# Fitting a nanobody to a Vibrio GIY-YIG nuclease family protein

How do you grip a surface where charged side chains, greasy patches and bare backbone lie side by side? Covering a polar group means displacing its water, and that cost has to be repaid. This is the problem posed by our site on a GIY-YIG nuclease family protein from Vibrio, and the binder is a 113-residue nanobody.

Target: MRFSDILDIFEREFKPLLGKFCHYNLSVQEAIDTQDDYIWHPGVYVWFHPKDGVLRVGRSLSNSRKRSLEHVGHNTGGLIKEYAQDSETRIFLFNVKDISDYHWVASLEIYFENELNPVLKAGRQG

Starting nanobody: DVQLVESGGGLVQPGGSLRLSCAASESDFSEYGNAWYRQGPGEQRELVAVILSSGRLEYADSVKGRFTISRDNAKNMVYLLMSNLRPEDTAVYYCNRPDGGPWGQGTQVTVSS

Every structure and binding outcome here is computed; none is measured at the bench. Residues are numbered sequentially along each chain, without an antibody numbering scheme. Edits are always to the binder, and each variant is compared with the baseline, the best design so far.

At the outset, the binder's CDR1 and CDR2 loops meet target K51 and D52, and CDR2 also reaches target L79, E82 and V119. CDR3 touches target D52 and M1.

## The loops around target K51 and D52

Does G33K, in CDR1, exceed, retain or fall short of the baseline's binding? It is predicted to retain it. Glycine hydrogen-bonds through its backbone to target K51 and D52. Lysine keeps the K51 bond, bonds to the D52 backbone and rests against that residue, but binder D99 loses its bond to target M1. Gain and loss may cancel, and the glycine stays.

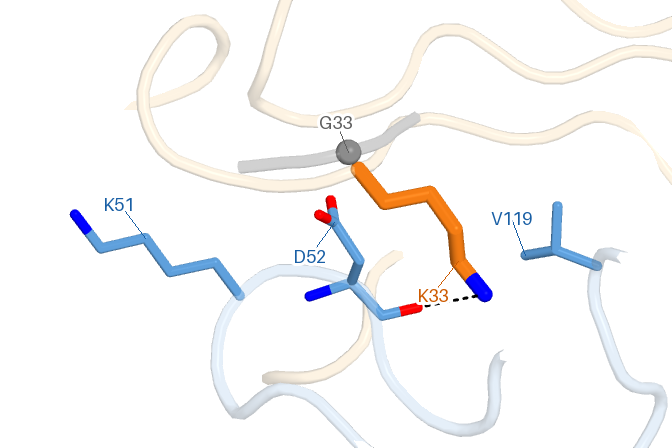
G33K beside target K51, D52 and V119, with the old residue gray, the new one orange and the target's residues blue. These views use one predicted model apiece and draw its polar contacts as dashes; the description keeps to bonds found in a majority of the models.

What's the verdict on E31S, R56H and P98L, one edit in each CDR? Favorable: stronger predicted binding. Position 31 only grazes target K51 either way. Histidine keeps arginine's contact with target L79 but gives up the salt bridge to E82. Leucine adds target V119 to proline's contact with D52, while binder L47 leaves V119. That new hydrophobic contact may help, though no edit is isolated. All three enter the baseline.

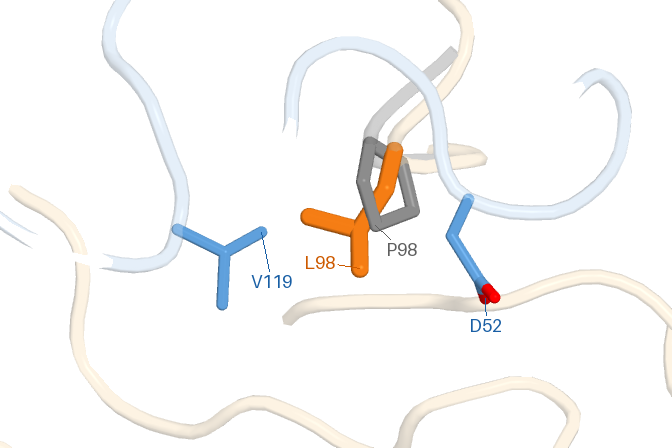
P98L with target D52 and V119.

Would Y32W, G33F and L98M make the binder better or worse? Far worse, in the model. The original residues cover target K51, D52 and V119, while the variant finds no reliable placement. Two enlarged neighbors in CDR1 might disturb its close backbone pairing, but the blame cannot be assigned.

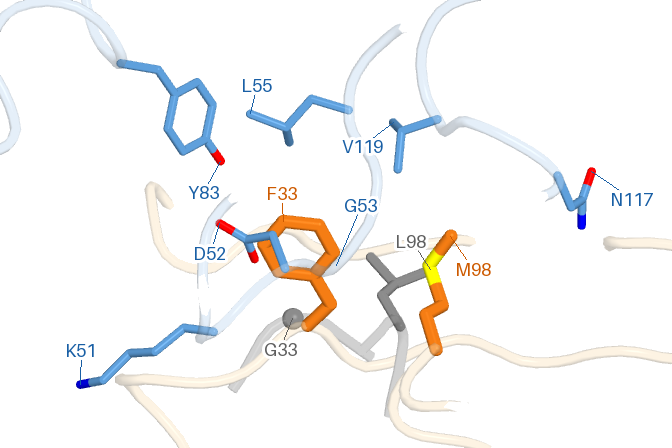
L98M and G33F overlaid on the baseline pose, near target K51, D52 and V119.

Are L52Y, S53R and L98R together likely to be harmful? Yes, a large loss is predicted. In CDR2, leucine lies against target D52, L79, Y83 and V119, and serine hydrogen-bonds twice to D52. Bigger side chains could crowd this area, but without a dependable pose we cannot tell which edit matters.

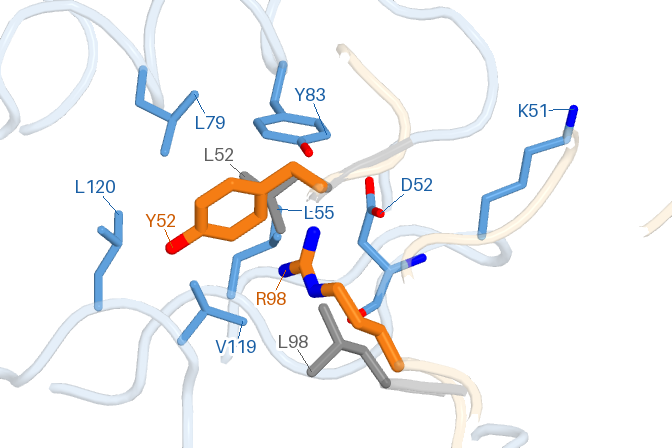
L52Y and L98R overlaid on the baseline pose, near target D52, L79, Y83 and V119.

Does Y32F with D99S help or hurt? Neither, by prediction. Phenylalanine leans on target K51 as tyrosine does, and serine keeps aspartate's backbone bond to target M1. Neither the tyrosine hydroxyl nor the aspartate charge seems essential. The baseline stands.

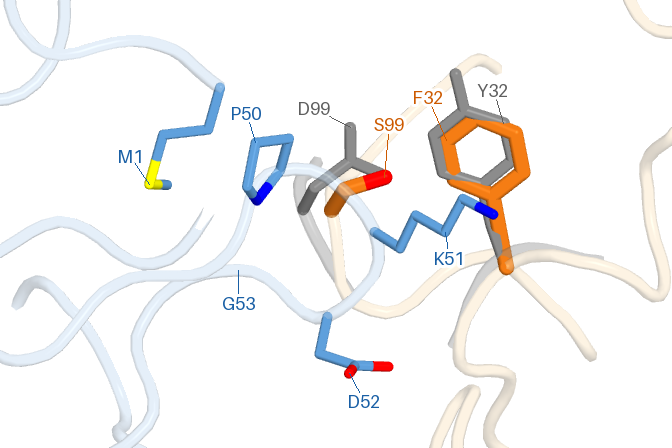
D99S and Y32F with target M1, P50 and K51.

After Y32W, S53R and G100E, does the nanobody bind more or less avidly? Much less avidly, the model suggests. Binder Y32 and S53 normally engage target K51 and D52, while G100 has no lasting partner. The variant has no trustworthy pose. Y32W and S53R have each appeared in another such variant, which makes them suspects without isolating either.

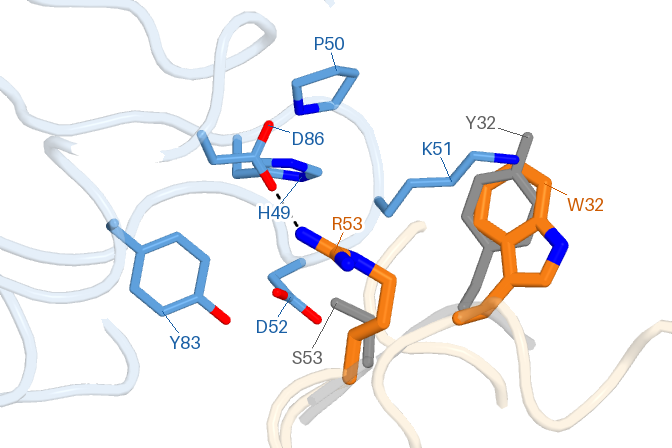
S53R and Y32W near target K51, D52 and Y83.

Can a variant with Y32F, S53T and D99E match the baseline? It is expected to bind about equally. The ring at 32 still meets target K51, and threonine preserves both of serine's bonds to target D52, so a small hydroxyl-bearing residue seems to suit 53. Glutamate bonds to the target M1 backbone and reaches F48 and P50, and binder E58 picks up target V119. The extra contacts bring no clear gain, and nothing is kept.

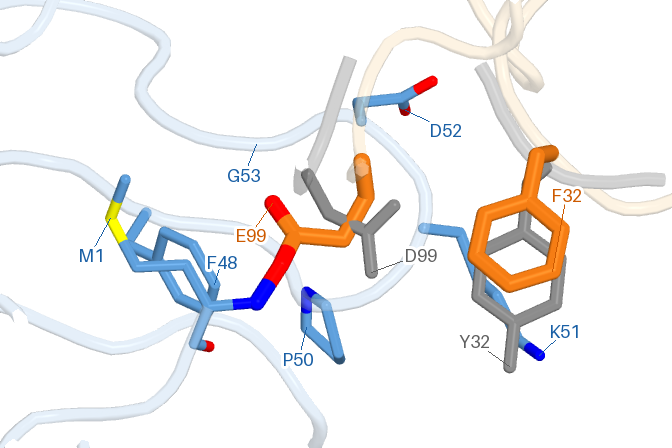
D99E and Y32F with target M1, F48, P50 and K51.

How does G33M fare alone? Very unfavorably: predicted binding is far weaker. In place of glycine's backbone bonds to target K51 and D52, we get no credible pose. Size alone cannot explain this, since the similarly long lysine is tolerated in the starting design. Lysine's polar tip, or the edits adopted since, might make the difference.

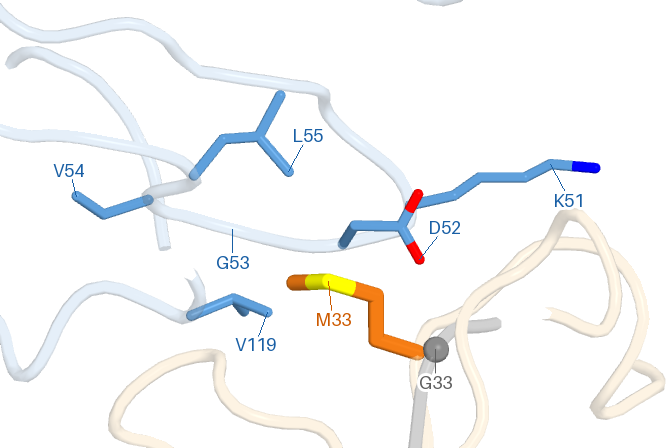
G33M overlaid on the baseline pose, near target K51, D52 and V119.

## Target E82, Y83 and D86, and the neighboring loops

Would S31N with S54K improve the binder or weaken it? Improve it, the prediction says. Position 31 remains at the fringe of target K51. At 54 in CDR2, serine scarcely reaches target Y83, whereas lysine lies along E82, Y83 and D86 and forms a salt bridge with D86. A long, positive side chain suits this acidic patch and is the likelier contributor, although it is not tested alone. Both edits are carried forward.

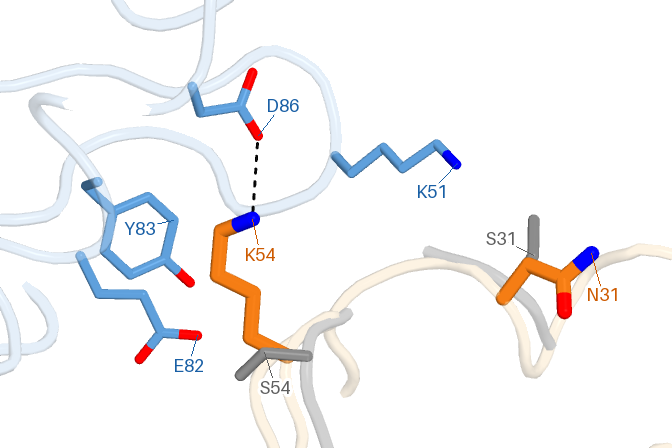
S54K and S31N with target K51, E82, Y83 and D86.

Should we expect harm from G33T, L98Q and D99R? Yes, computed binding drops sharply. Threonine still bonds to target K51 and D52. Glutamine, however, only skims the surface where leucine sits firmly on target D52 and V119, and arginine trades the backbone bond to target M1 for contact with N117. A loosened CDR3 is one plausible cause.

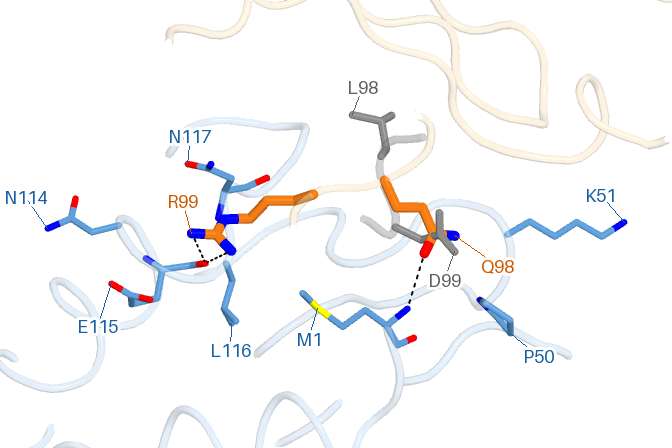
D99R and L98Q, with the earlier binder overlaid on the new pose, near target M1, K51 and N117.

Do the CDR2 edits V50E and K54F help or hurt? They are predicted to hurt. Valine sits against target V119, which the charged glutamate hardly touches. Phenylalanine covers target L79, E82 and Y83 but cannot make lysine's salt bridge. Binder L52 also loses target D52, and H56 loses a hydrogen bond it has been making to target E82. Both edits appear to give up a good chemical match.

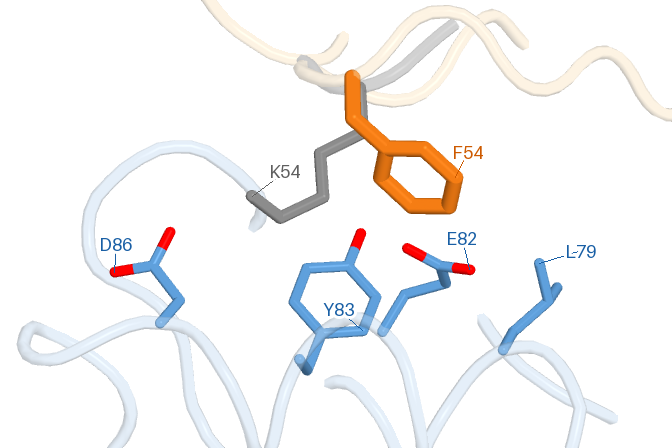
K54F with target L79, E82, Y83 and D86.

## CDR3 and the surface around target V119

With G100S in CDR3, is binding more or less avid? Apparently neither; it looks unchanged in the model. Neither glycine nor serine holds a consistent target contact, so the new hydroxyl seems to have little to do. It is not adopted.

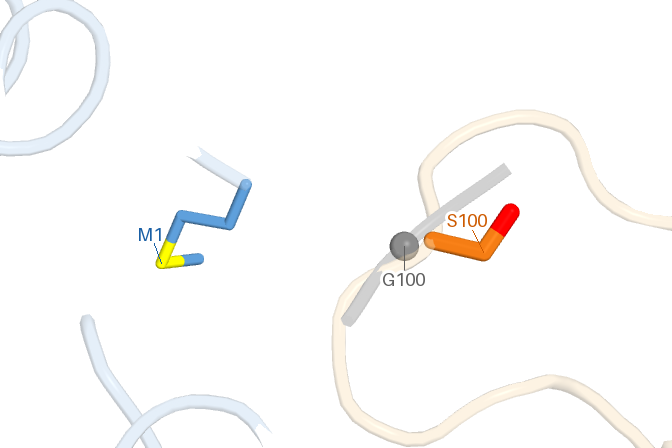
G100S near target M1.

Does L52I with G100W beat, equal or trail the baseline? It is predicted to trail it. Leucine touches target D52, L79, Y83 and V119, while isoleucine keeps only Y83. Binder K54 also loses packing against target E82 and D86, and H56 loses its E82 bond. Tryptophan, like glycine, finds no stable partner. Isoleucine branches closer to the backbone, which may unsettle CDR2.

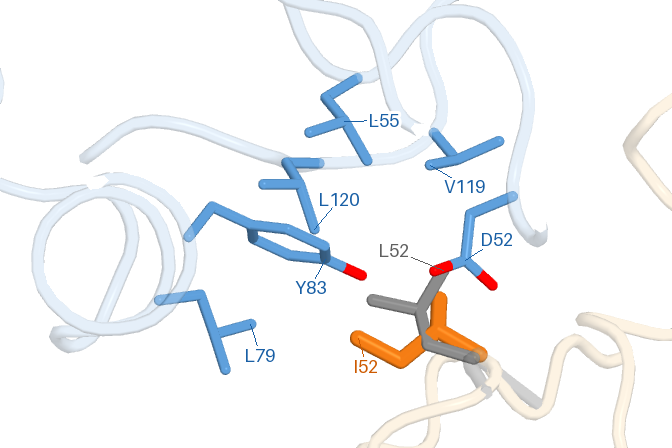
L52I with target D52, L79, Y83 and V119.

And the verdict on G100W by itself? Indifferent: no real change in predicted binding. This time tryptophan reaches target M1, I9 and L116, where glycine has no regular contact. The contacts don't explain why this earns nothing, but the result points to L52I as the liability in the previous variant. Glycine stays.

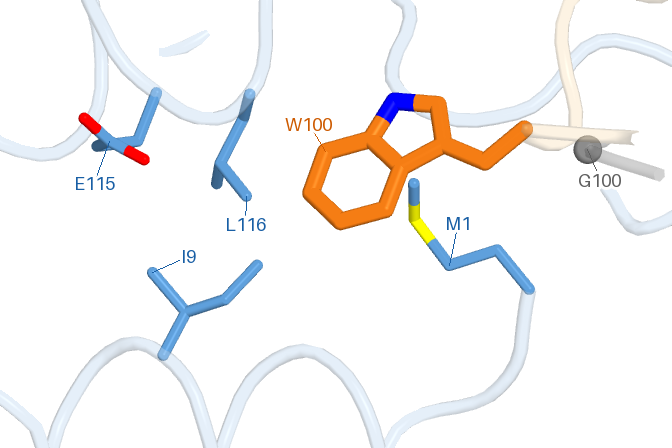
G100W with target M1, I9 and L116.

Would Y32M, K54M and D99E leave the binder better or worse off? Worse, as modelled. Methionine at 32 only brushes target K51, where the ring makes solid contact. At 54 it still touches target E82, Y83 and D86, but without the salt bridge. Glutamate loses the backbone bond to target M1. Since D99E is tolerated in another combination, the missing ring and charge are the likelier causes.

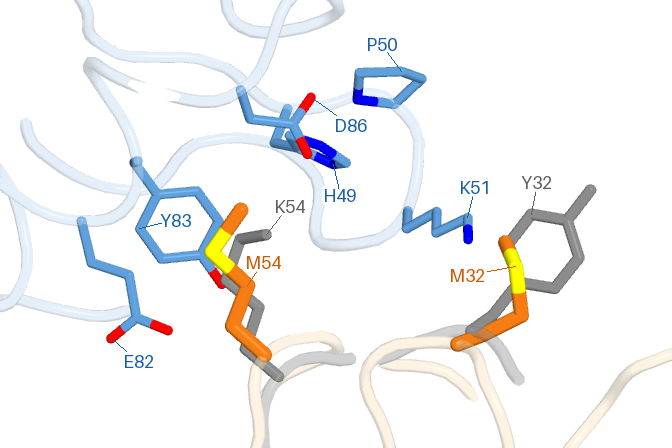
K54M and Y32M with target K51, E82, Y83 and D86.

Is G33R likely to do damage? Yes, predicted binding weakens. Arginine keeps glycine's backbone bonds and adds contact with target D52, but binder S53 loses target K51 and L98 loses target V119. Side chains at 33 may disturb their neighbors, at a cost that depends on the residue and its surroundings.

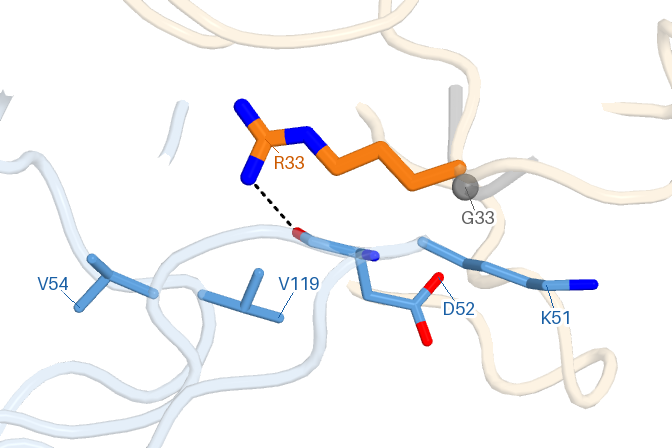
G33R with target K51, D52, V54 and V119.

Does L98R alone help or hurt? It helps, according to the model. Leucine simply rests on target D52 and V119. Arginine gives up V119, stays against D52 and hydrogen-bonds to the backbones of target D52, V54 and N117. Framework residues Y37 and L47 also gain contact with target N117.

Arginine's long reach and multiple donors probably let it engage several backbone carbonyls at once, which the shorter glutamine does not achieve. L98R joins the baseline. Its earlier showing alongside L52Y and S53R now looks more attributable to those companions.

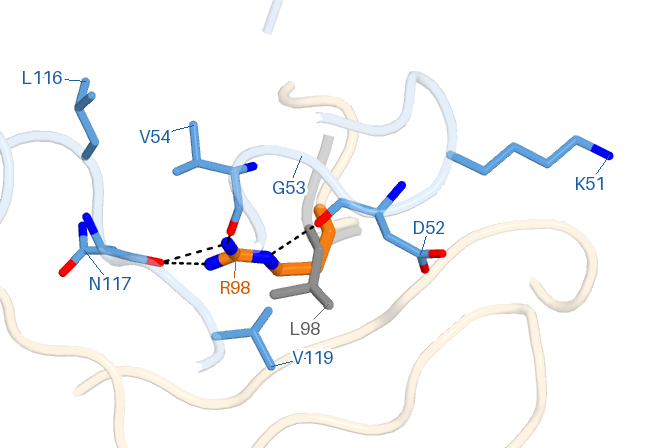
L98R with target D52, V54, N117 and V119.

Is binding more or less avid after E58N, R98G and D99S? Less avid, it seems from the prediction, and the pose shifts. Glycine replaces arginine's network with a backbone bond to target G53. In CDR2, asparagine swaps glutamate's packing on target V119 and L120 for a bond to the V119 backbone. Serine still touches target M1 but loses its bond. The framework finds new contacts around target N117 and V119, while binder L52 leaves target L79. Removing the arginine is probably part of the cost.

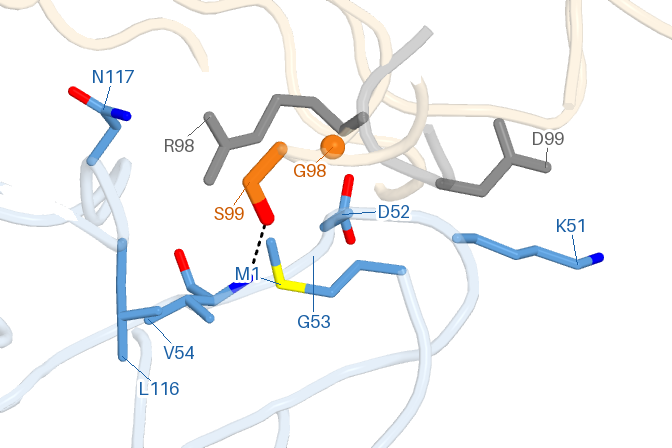
R98G and D99S with target M1, D52, G53, V54 and N117.

## CDR2 against target D52 and L79

Do L52Q and S53I surpass, preserve or fall short of the baseline's binding? They are predicted to fall far short. Glutamine gains a hydrogen bond to target Y83 but loses leucine's contact with L79. Isoleucine keeps the backbone bond to target D52 but has no hydroxyl for the second one. Binder Y37, K54 and H56 also lose packing on target N117, D86 and E82, respectively. The pair seems to put polar and greasy groups where the opposite is preferred.

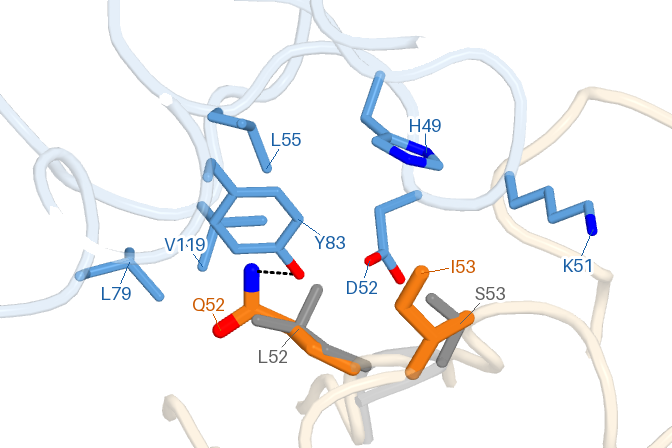
L52Q and S53I with target K51, D52, L79, Y83 and V119.

## The whole interface

The best design is the baseline that takes in L98R, and it differs from the start by E31N, S54K, R56H and P98R. Its modelled interface is confident, and its predicted binding is far better than the starting nanobody's.

Final nanobody: DVQLVESGGGLVQPGGSLRLSCAASESDFSNYGNAWYRQGPGEQRELVAVILSKGHLEYADSVKGRFTISRDNAKNMVYLLMSNLRPEDTAVYYCNRRDGGPWGQGTQVTVSS

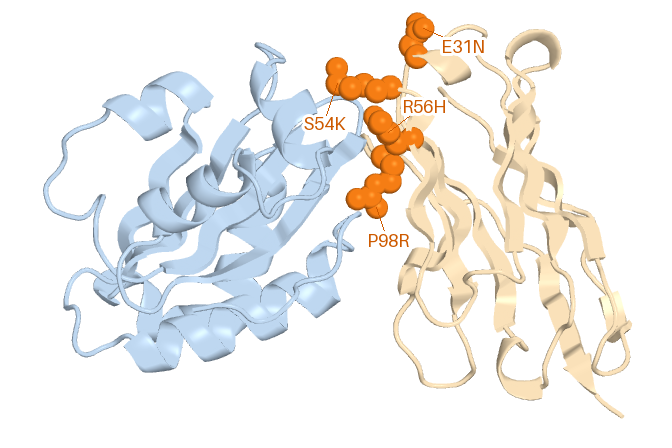
The final complex, with the target pale blue, the binder pale orange and side chains that differ from the start as orange spheres.

What does this target want? The predictions favor two positive side chains with distinct jobs: arginine at binder 98, bonding to the backbones of target D52, V54 and N117, and lysine at 54, pairing with target D86. The arginine has the cleaner evidence because it is tested alone.

Around target K51 and D52, they favor tyrosine or phenylalanine at binder 32, glycine at 33, and serine or threonine at 53. Leucine at binder 52 and valine at 50 supply hydrophobic contact with target V119, the leucine also reaching L79. Binder H56 meets target L79 and E82, E58 lies against target V119 and L120, and framework Y37 and L47 rest on target N117. Binder 99 can keep a hydrogen bond to target M1 as aspartate, serine or glutamate, while 100 accepts both serine and tryptophan without benefit.

The predictions argue against replacing binder L52, even with isoleucine, and against methionine or arginine at 33. Variants that remove the hydroxyl at 53 or the charge at 54 also fare worse, though always alongside other edits. Positive charge and extra contacts appear to pay only where they find a suitable partner and leave the neighboring interactions largely intact.